The target is a BolA family transcriptional regulator from Gammaproteobacteria: MNEQDLMQRIKEIYPDAEISVAGESCSFEVNVTTPAFADMKSLQRQRSILTLFNQEIASGELHALTIRAKTPDEVAAS

The starting binder is an antibody Fv: VH: EVKLQESGAELVKPGASVKLSCKASGYTSTEYDYDWVKQRPGQGLEWIGNIEGSSGKINYNEKFKNKATLTVDTSSSTAYMQLSSLTSDDSAVYYCARDELIIIRGKFKDYYFWGQGTSVTVSS VL: DIVMTQSQKFMSTSVGDRVSITCKASQNVIGLLSWYQQKPGKSPKPLIYWAGNRKTGVPDRFTGSRSGTDFTLTISNVQSEDLADYFCEQDFLKHNTFGAGTKLELK

Backbone model:
């Protein structure tokens, strides 16, 4: 699993998202910023991204995925 | 296992308010929401809204934003819903549900749990 | 709001049969769809989450599947205790919305 694969899968769901990825091999931190999150509960933002990697989580190929999912307004307010 | 205990049945007069409670136990996650759902007799389910347990952020169905007020007391693990200006249309069973996200050994744990429901009857 | 359509209001079956209950989303919900069982006087019982994952304690005869925005709950080897109402729910981009339900009954 590489950074490009992570970003591509997320972009298929959230094509207008700004995405940054950190980490390596089996542990990643992902920041996703999109106005699409405004109509979503925080827990469901995480689920929408986690479901893209069910196979890798189940196989153990992906050990940790930390997701920070915010709207542009939420990022500006921090 | 997460368990939700909702408050007892309510018989109330039109125009009154009622506050329903939902006490949680057996949970292990710090990432959780409480959902509230309405079901009139013989009818389907309507989502009222949710409250995020850690942040206190509230999301209302527009239909219910002037009817329901959601709160949570984290110290007692109890979610509340107040229904105001009651009418006969508010007579229903009201469910709370607790939504959690937990991952253990590459598997998601059971993370959506329902209370037994609270019957509210608004009578003239 | 995302509309969840269960076109079958009633389905007749016999014990031992295989039945499929359908639910269609009005837009992409990316598989964040749940199935519930409800019997009279009882709260909804979660069966399936994320379109295809069974909740703990749900028999293997219940399976969920997805094709785009079309979702299916399949009950193989129907038992008498499976006679109930079945609802889908989406919890993705909009307020949570439920299908109107499908009542499974004996022929």
């Amino acid at each position: 699993m590489n950074e490009q694969d992570l970003m591509q899968r997320i972009k298929e769901i959230y094509p207008d998202a700004e995405i940054s990825v950190a980490g390596e091999s089996c542990s990643f931190e992902v920041n996703v910023t999109t106005p699409a999150f405004a109509d979503m509960k925080s827990l469901q933002r995480q689920r929408s991204i986690l479901t893209l990697f069910n196979q890798e989580i189940a196989s153990g190929e992906l050990h940790a995925l930390t997701i920070r999912a915010k709207t542009p307004d939420e990022v500006a307010a921090s | 296992e997460v368990k939700l205990q909702e408050s007892g049945a309510e018989l109330v007069k039109p125009g009154a308010s009622v506050k329903l409670s939902c006490k949680a136990s057996g949970y292990t996650s710090t990432e959780y929401d409480y959902d509230w759902v309405k079901q009139r007799p013989g009818q389907g389910l309507e989502w009222i809204g949710n409250i995020e347990g850690s942040s206190g952020k509230i999301n209302y169905n527009e239909k219910f934003k002037n009817k329901a007020t959601l709160t949570v007391d984290t110290s007692s693990s109890t979610a509340y819903m107040q229904l105001s200006s009651l009418t006969s249309d508010d007579s229903a069973v009201y469910y709370c549900a607790r939504d959690e996200l937990i991952i253990i050994r590459g598997k998601f744990k059971d993370y959506y749990f329902w209370g037994q429901g609270t019957s509210v009857t608004v009578s003239s | 709001d995302i509309v969840m359509t269960q076109s079958q209001k009633f389905m007749s079956t016999s014990v031992g049969d295989r039945v499929s209950i359908t639910c269609k989303a009005s837009q992409n919900v990316i598989g964040l769809l749940s199935w519930y069982q409800q019997k009279p006087g009882k709260s909804p019982k979660p069966l399936i989450y994320w379109a295809g994952n069974r909740k703990t304690g749900v028999p293997d005869r219940f399976t969920g599947s997805r094709s785009g925005t079309d979702f299916t709950l399949t009950i193989s080897n129907v038992q008498s205790e499976d006679l109930a109402d079945y609802f889908c729910e989406q919890d993705f981009l909009k307020h949570n919305t439920f299908g109107a339900g499908t009542k499974l009954e004996l022929k």

The site centers on a helical stretch of the target, where positively charged Lys41, Arg45 and Arg47 mix with hydrophobic Met40, Leu43 and Leu50. At the start, light Asp91 pairs with target Lys41 and heavy Asp99 with target Arg47, while CDR-H3 and the light-chain loops pack around them.

Binder residues are always labeled heavy or light, and unlabeled ones belong to the target. Numbering runs sequentially along each chain, without an antibody scheme. Each step makes one or more swaps in the best design so far, called the reference. All structures and outcomes here are computed predictions, and none has been measured in the lab.

## Step 1: Arginines in CDR-H2

The heavy Asn50→Arg/heavy Glu52→Arg variant underperforms the reference in predicted binding. Heavy Arg50 presses against Lys41, which the asparagine only grazed, and heavy Arg52 loses the glutamate's hydrogen bond to the Ser42 backbone. Repulsion between like charges and the missing bond may both contribute.

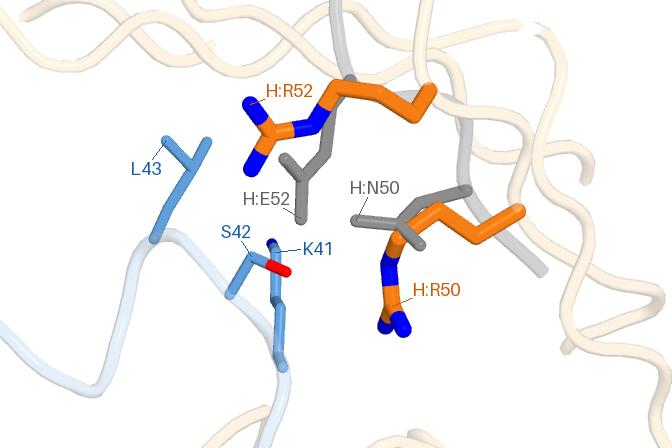
Heavy Asn50→Arg/heavy Glu52→Arg near Lys41, Ser42 and Leu43, with old side chains gray, new ones orange and target residues blue. Only one of the repeated predictions is pictured each time, with dashes for its possible hydrogen bonds; the discussion ignores those that don't recur across predictions.

## Step 2: Replacing two aspartates

With heavy Asp33→Leu/light Asp91→Gln, the modelled association seems to deteriorate. Heavy Leu33 adds contact with Lys41 while staying on Leu43. Light Gln91 keeps a backbone hydrogen bond to Gln44 but gives up the salt bridge to Lys41, a loss the extra packing probably cannot repay.

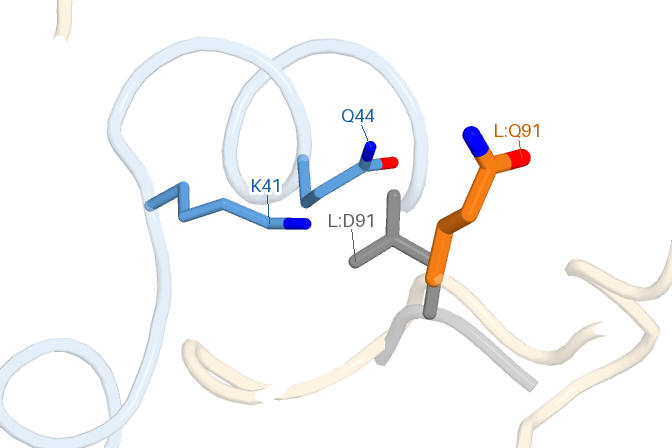
Light Asp91→Gln beside target Lys41 and Gln44.

## Step 3: Isoleucine in CDR-H1

For the binder carrying heavy Asp33→Ile, predicted association is less favorable than for the reference. The aspartate rested on Leu43, and the isoleucine reaches Lys41 too, while light Leu93 slips off Met40. This lone swap suggests that a negative charge near Lys41 is worth more than added hydrophobic contact.

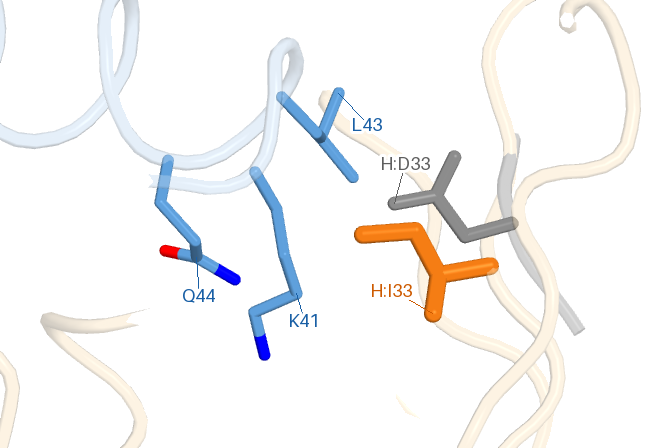
Heavy Asp33→Ile with target Lys41, Leu43 and Gln44.

## Step 4: Tryptophan and lysine

For heavy Leu101→Trp/light Ile30→Lys, the computed effect on binding is unfavorable. Heavy Trp101 gains a hydrogen bond to Gln46 and contact with Arg47 but leaves Leu43. In CDR-L1, the isoleucine's packing against Ile13 and Ser48 dwindles to a lysine brushing Ile13 and Tyr14. Either loss of hydrophobic fit could be responsible.

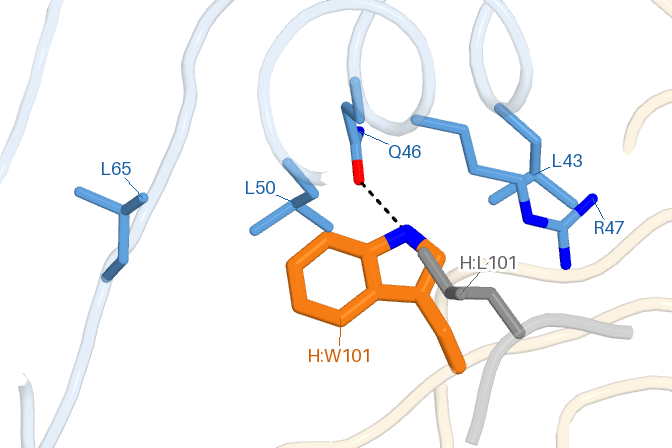
Heavy Leu101→Trp among target Leu43, Gln46, Arg47 and Leu50.

## Step 5: An aspartate in CDR-H2

Heavy Asn59→Asp is predicted to reinforce the interaction, and this design becomes the reference. The asparagine skimmed Lys41, and the aspartate has no lasting target contact, so direct contacts do not explain the gain. Longer-range attraction to the positive site may help. Elsewhere, light Leu93 gains a backbone hydrogen bond to Gln44, and light Lys94 bonds to the Ala38 backbone and leans on Asp39.

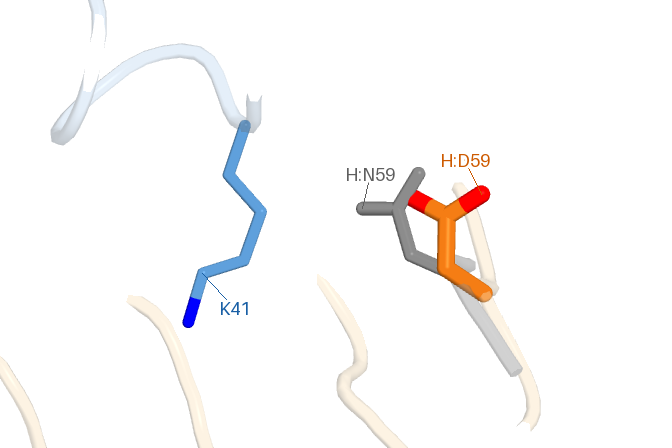
Heavy Asn59→Asp and target Lys41.

## Step 6: Swaps across three loops

The heavy Asp33→Leu/light Leu32→Ile/light Asp91→Ser variant is expected to engage the target less strongly than the reference. In this reference, light Asp91 forms a salt bridge with Arg47 and a hydrogen bond with Gln44, whereas serine offers only a backbone hydrogen bond to Arg47. Heavy Leu33 settles on Leu43, light Ile32 loses Ser48, and heavy Asp35 loses its salt bridge to Lys41. Weaker charge pairing is a plausible cause.

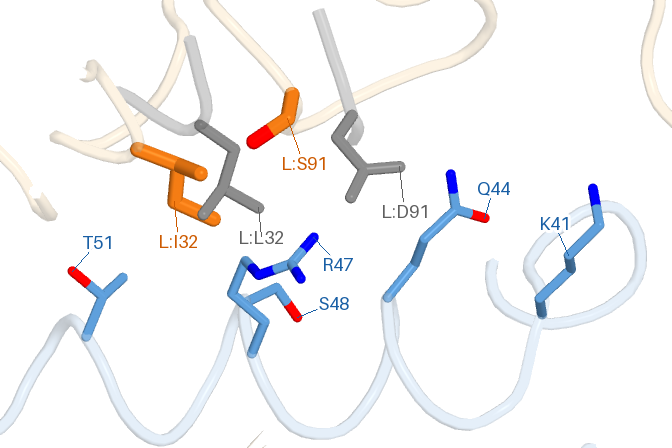
Light Leu32→Ile/light Asp91→Ser with target Lys41, Gln44, Arg47, Ser48 and Thr51.

## Step 7: Rearranging charges

Predicted binding of the heavy Asn50→Asp/heavy Leu101→Tyr/light Asp91→Lys variant falls short of the reference. Heavy Asp50 gains a salt bridge to Lys41, but heavy Asp35 loses its own. Heavy Tyr101 trades Leu50 for Leu43 and hydrogen-bonds to Gln46. The likeliest liability is light Lys91, which puts a positive charge beside Arg47 where a salt bridge used to be.

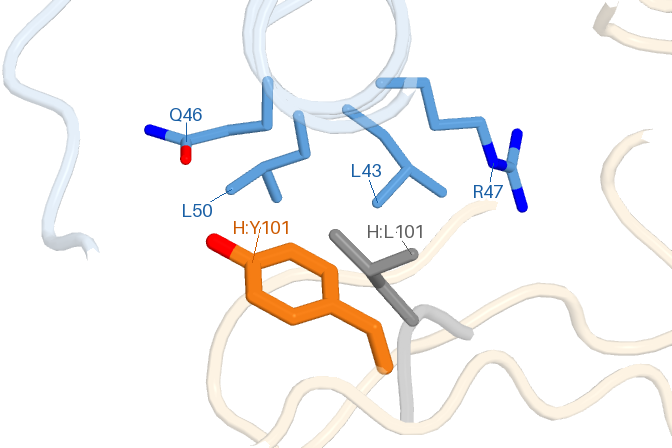
Heavy Leu101→Tyr near target Leu43, Gln46, Arg47 and Leu50.

## Step 8: Larger side chains

With heavy Asn50→Trp/heavy Gly106→Leu/light Leu32→Phe, the computed association appears to weaken. Heavy Leu106 reaches Ile57 and the stretch from Leu62 to Leu65, a surface the glycine hardly approached. Heavy Trp50 stays on Lys41, and light Phe32 trades Thr51 for Gln44. Meanwhile heavy Leu101 loses Leu50, heavy Phe108 loses Ile57 and light Trp50 loses Asn54, so the combined bulk may unseat existing packing.

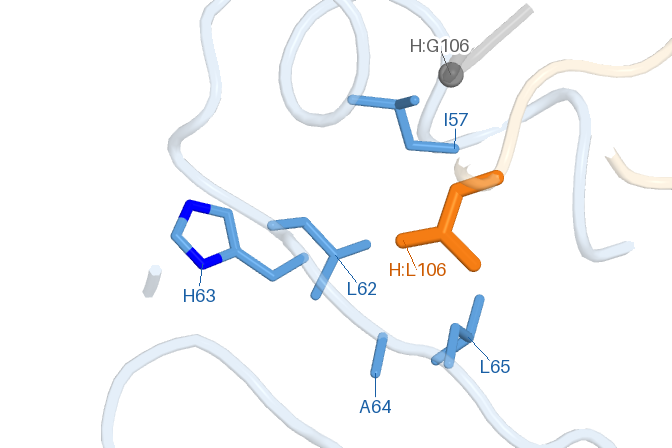
Heavy Gly106→Leu by target Ile57 and Leu62 through Leu65, with the old binder laid onto the new pose.

## Step 9: Two branched side chains and a reversion

The predicted effect of heavy Asp59→Asn/light Gly31→Val/light Lys94→Ile on binding is favorable, and all three swaps carry forward. Light Val31 meets Thr51, where glycine made no stable contact. Light Ile94 drops the lysine's hydrogen bonds to Ala38 and Gln44 but keeps the backbone pairing with Asp39 and the packing along Asp39, Met40 and Lys41. Light Asp91 switches its salt bridge from Arg47 back to Lys41.

Added nonpolar contact may explain the gain, though no swap is isolated. Heavy position 59, still off the target, returns to its starting residue, so this design does without the aspartate from step 5.

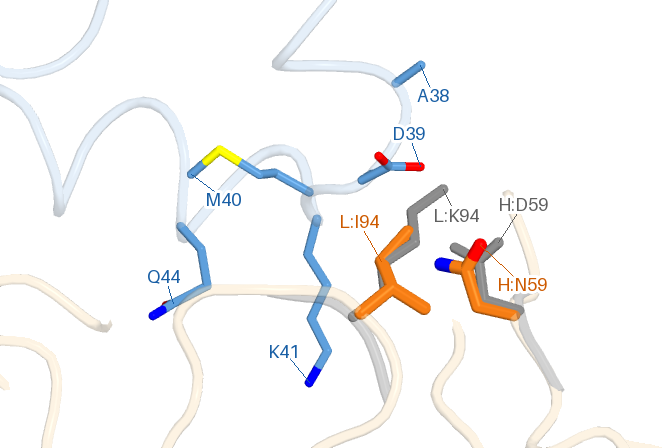
Light Lys94→Ile/heavy Asp59→Asn with target Ala38 through Lys41 and Gln44.

## Step 10: Two neighbors of Arg47

Heavy Asp99→Glu/light Leu32→Lys is predicted to undermine the interaction severely. In the reference, heavy Asp99 forms a salt bridge with Arg47, and light Leu32 lies against Arg47 and Ser48. The variant cannot be placed reliably on the target, so its contacts are unknown. Lysine might repel Arg47, and the longer acid might fit poorly.

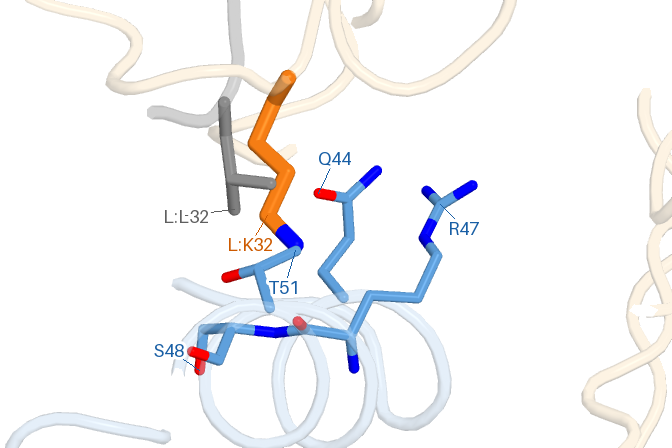
Light Leu32→Lys with target Gln44, Arg47, Ser48 and Thr51.

## Step 11: Proline and glutamine

As modelled, the heavy Asn50→Pro/light Phe92→Gln variant engages the target far less strongly than the reference. The phenylalanine ring sat against Met40, a natural partner for an aromatic group, and glutamine scarcely reaches it. Light Asp91 also loses its salt bridge to Lys41. Heavy Pro50 still touches Lys41, but proline could strain the local backbone, so either swap may be costly.

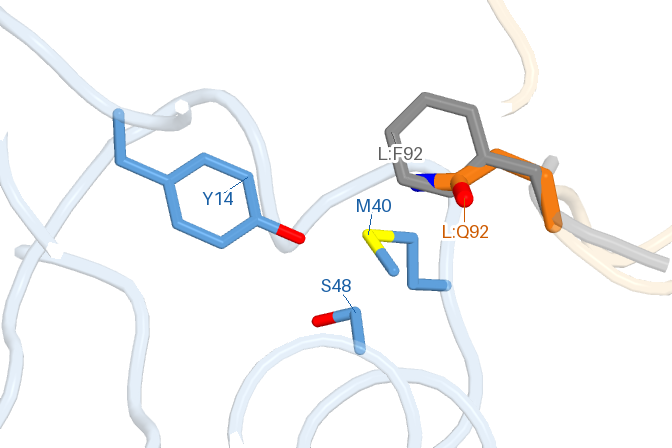
Light Phe92→Gln near target Tyr14, Met40 and Ser48.

## Step 12: Three aspartates in the CDR3 loops

The heavy Asp99→Gln/heavy Asp110→Glu/light Asp91→Ala variant trails the reference in predicted binding. Heavy Gln99 replaces the salt bridge to Arg47 with hydrogen bonds to Gln44 and Arg47. Heavy Glu110 takes over that bridge, which the shorter aspartate was not making. Light Ala91, however, cannot pair with Lys41, and the net loss of negative charge probably hurts.

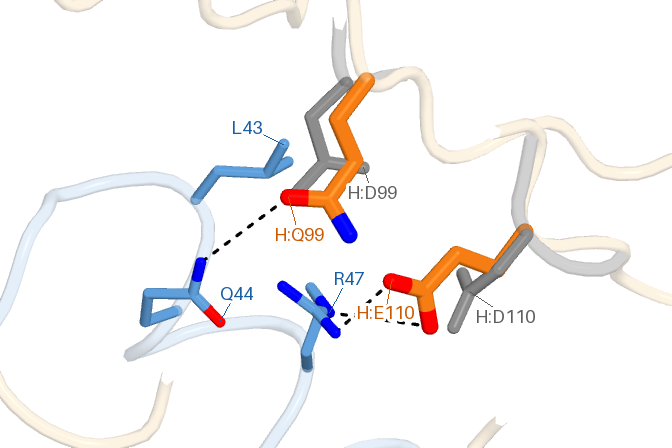
Heavy Asp99→Gln/heavy Asp110→Glu around target Leu43, Gln44 and Arg47.

## Step 13: Asparagine and tryptophan

With heavy Ser54→Asn/heavy Phe108→Trp, the predicted association seems to hold, and the reference stays as it is. Heavy position 54 has no persistent target contact either way. Heavy Trp108 keeps Leu50 and exchanges Ile57 for Asn54, apparently an even trade between aromatic rings.

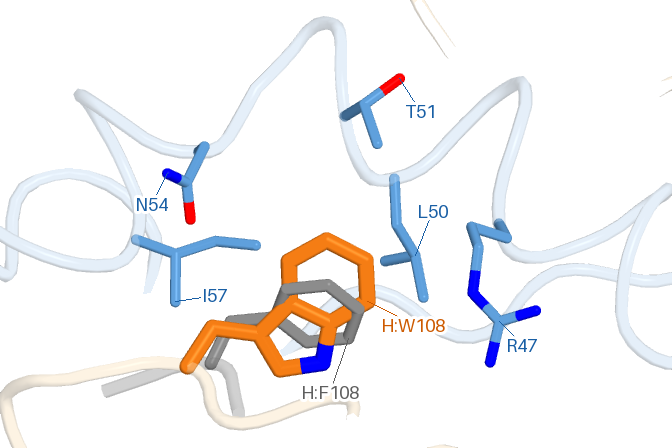
Heavy Phe108→Trp beside target Leu50, Asn54 and Ile57.

## Step 14: Two amides

For the binder carrying heavy Glu52→Gln/light Ile94→Asn, computed association is strongly disfavored relative to the reference. Heavy Gln52 loses the hydrogen bond to the Ser42 backbone. Light Asn94 only grazes Asp39, giving up both the backbone pairing and the packing from Asp39 to Lys41. Light Asp91 loses its salt bridge to Lys41 as well, suggesting that the hold on this whole target loop loosens.

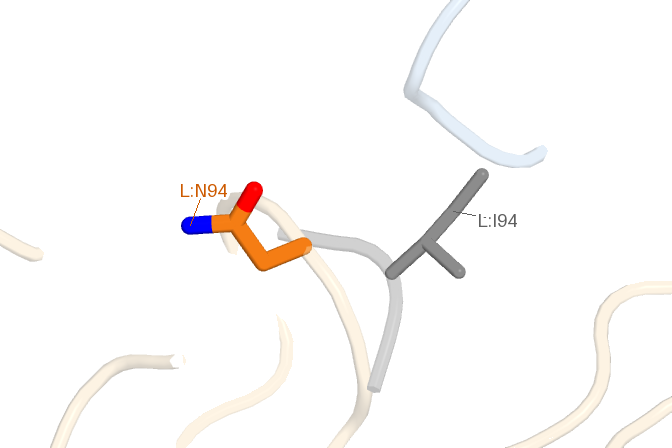
Light Ile94→Asn, with the old binder laid onto the new pose and no target residue close enough to draw.

## Step 15: A shorter acid and a ring in CDR-H3

For heavy Glu100→Asp/heavy Gly106→Phe, the predicted effect on binding is neutral, and neither swap is kept. Heavy position 100 bonds to Arg47 through its backbone, and the bond survives the shorter side chain. Heavy Phe106 adds packing on His63 and Ala64. The contacts do not explain why this brings no net gain.

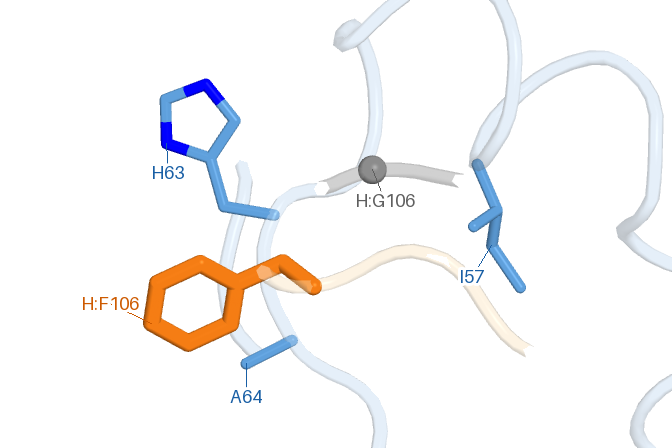
Heavy Gly106→Phe with target Ile57, His63 and Ala64.

## Step 16: Replacing two isoleucines

Heavy Ile103→Phe/light Ile30→Leu strengthens the modelled interaction, giving a new reference. Heavy Ile103 touched Leu50 at the start but has no steady partner in the outgoing reference. Phenylalanine spreads across Leu50, Ile57 and Leu62 through Leu65, and heavy Gly106 now pairs backbone to backbone with His63. Light Leu30 keeps Ile13 but loses Ser48, and heavy Glu100 loses its backbone bond to Arg47. The ring's fit on this largely hydrophobic patch is a plausible explanation, although the two swaps are not tested separately.

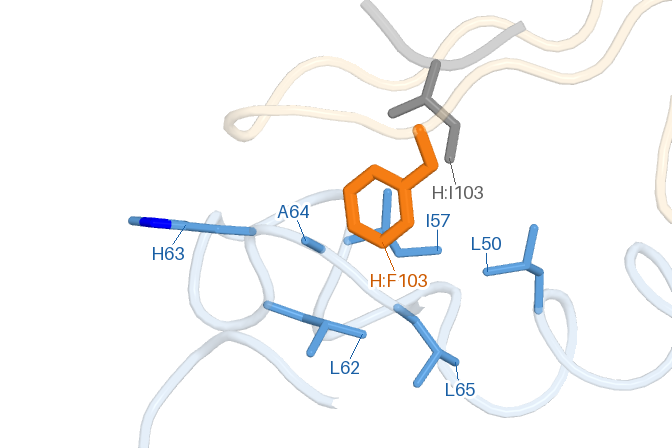
Heavy Ile103→Phe with target Leu50, Ile57 and Leu62 through Leu65.

## Step 17: Methionine in CDR-H2

The heavy Gly53→Met variant is predicted to engage the target about as strongly as the reference, and the swap is not kept. Neither residue makes lasting contact with the target. Nearby, heavy Glu52 replaces heavy Asn50 against Lys41 and heavy Asp33 meets Leu43, with little apparent consequence.

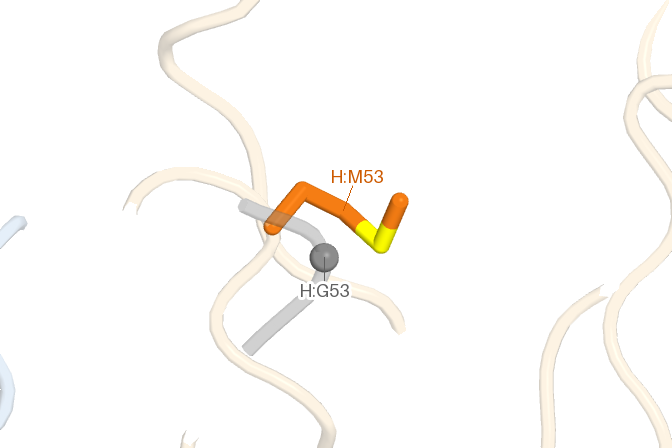
Heavy Gly53→Met, with no target residue close enough to draw.

## What this target wants

The best design comes from step 16, with a confidently modelled interface and predicted binding far better than the start. It carries heavy Ile103→Phe/light Ile30→Leu/light Gly31→Val/light Lys94→Ile.

Its sequence is: VH: EVKLQESGAELVKPGASVKLSCKASGYTSTEYDYDWVKQRPGQGLEWIGNIEGSSGKINYNEKFKNKATLTVDTSSSTAYMQLSSLTSDDSAVYYCARDELIFIRGKFKDYYFWGQGTSVTVSS VL: DIVMTQSQKFMSTSVGDRVSITCKASQNVLVLLSWYQQKPGKSPKPLIYWAGNRKTGVPDRFTGSRSGTDFTLTISNVQSEDLADYFCEQDFLIHNTFGAGTKLELK

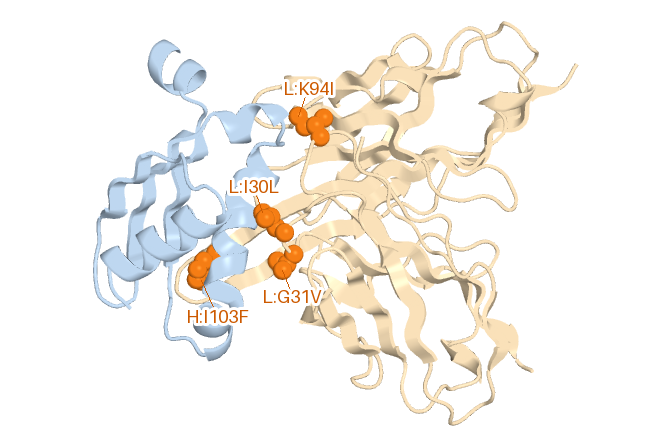
The final complex, with the target pale blue, the binder pale orange and side chains that differ from the start as orange spheres.

The predictions favor an acidic center around the target's Lys41 and Arg47. In the final design, heavy Asp33, heavy Asp35 and light Asp91 pair with Lys41, while heavy Asp99 and heavy Asp110 pair with Arg47. Heavy Glu52 adds a hydrogen bond to the Ser42 backbone.

Around that center, they favor hydrophobic side chains. Light Phe92 and light Ile94 cover Met40, light Leu30 meets Ile13, and light Val31 meets Thr51. Light Leu32, light Trp50 and heavy Leu101 line the helix around Arg47. An aromatic ring at heavy position 103 covers the patch formed by Leu50, Ile57 and Leu62 through Leu65, and backbone pairing with Asp39 and His63 supports the edges.

The predictions argue against stripping away the central acids, placing positive charges near Lys41 or Arg47, and making light positions 92 or 94 polar, though most of this evidence comes from combined swaps. Extra bulk alone is not enough: variants with larger residues at heavy positions 53, 101, 106 and 108 bring no predicted gain. New hydrophobic contact appears most useful when the existing charge pairs and packing largely survive it.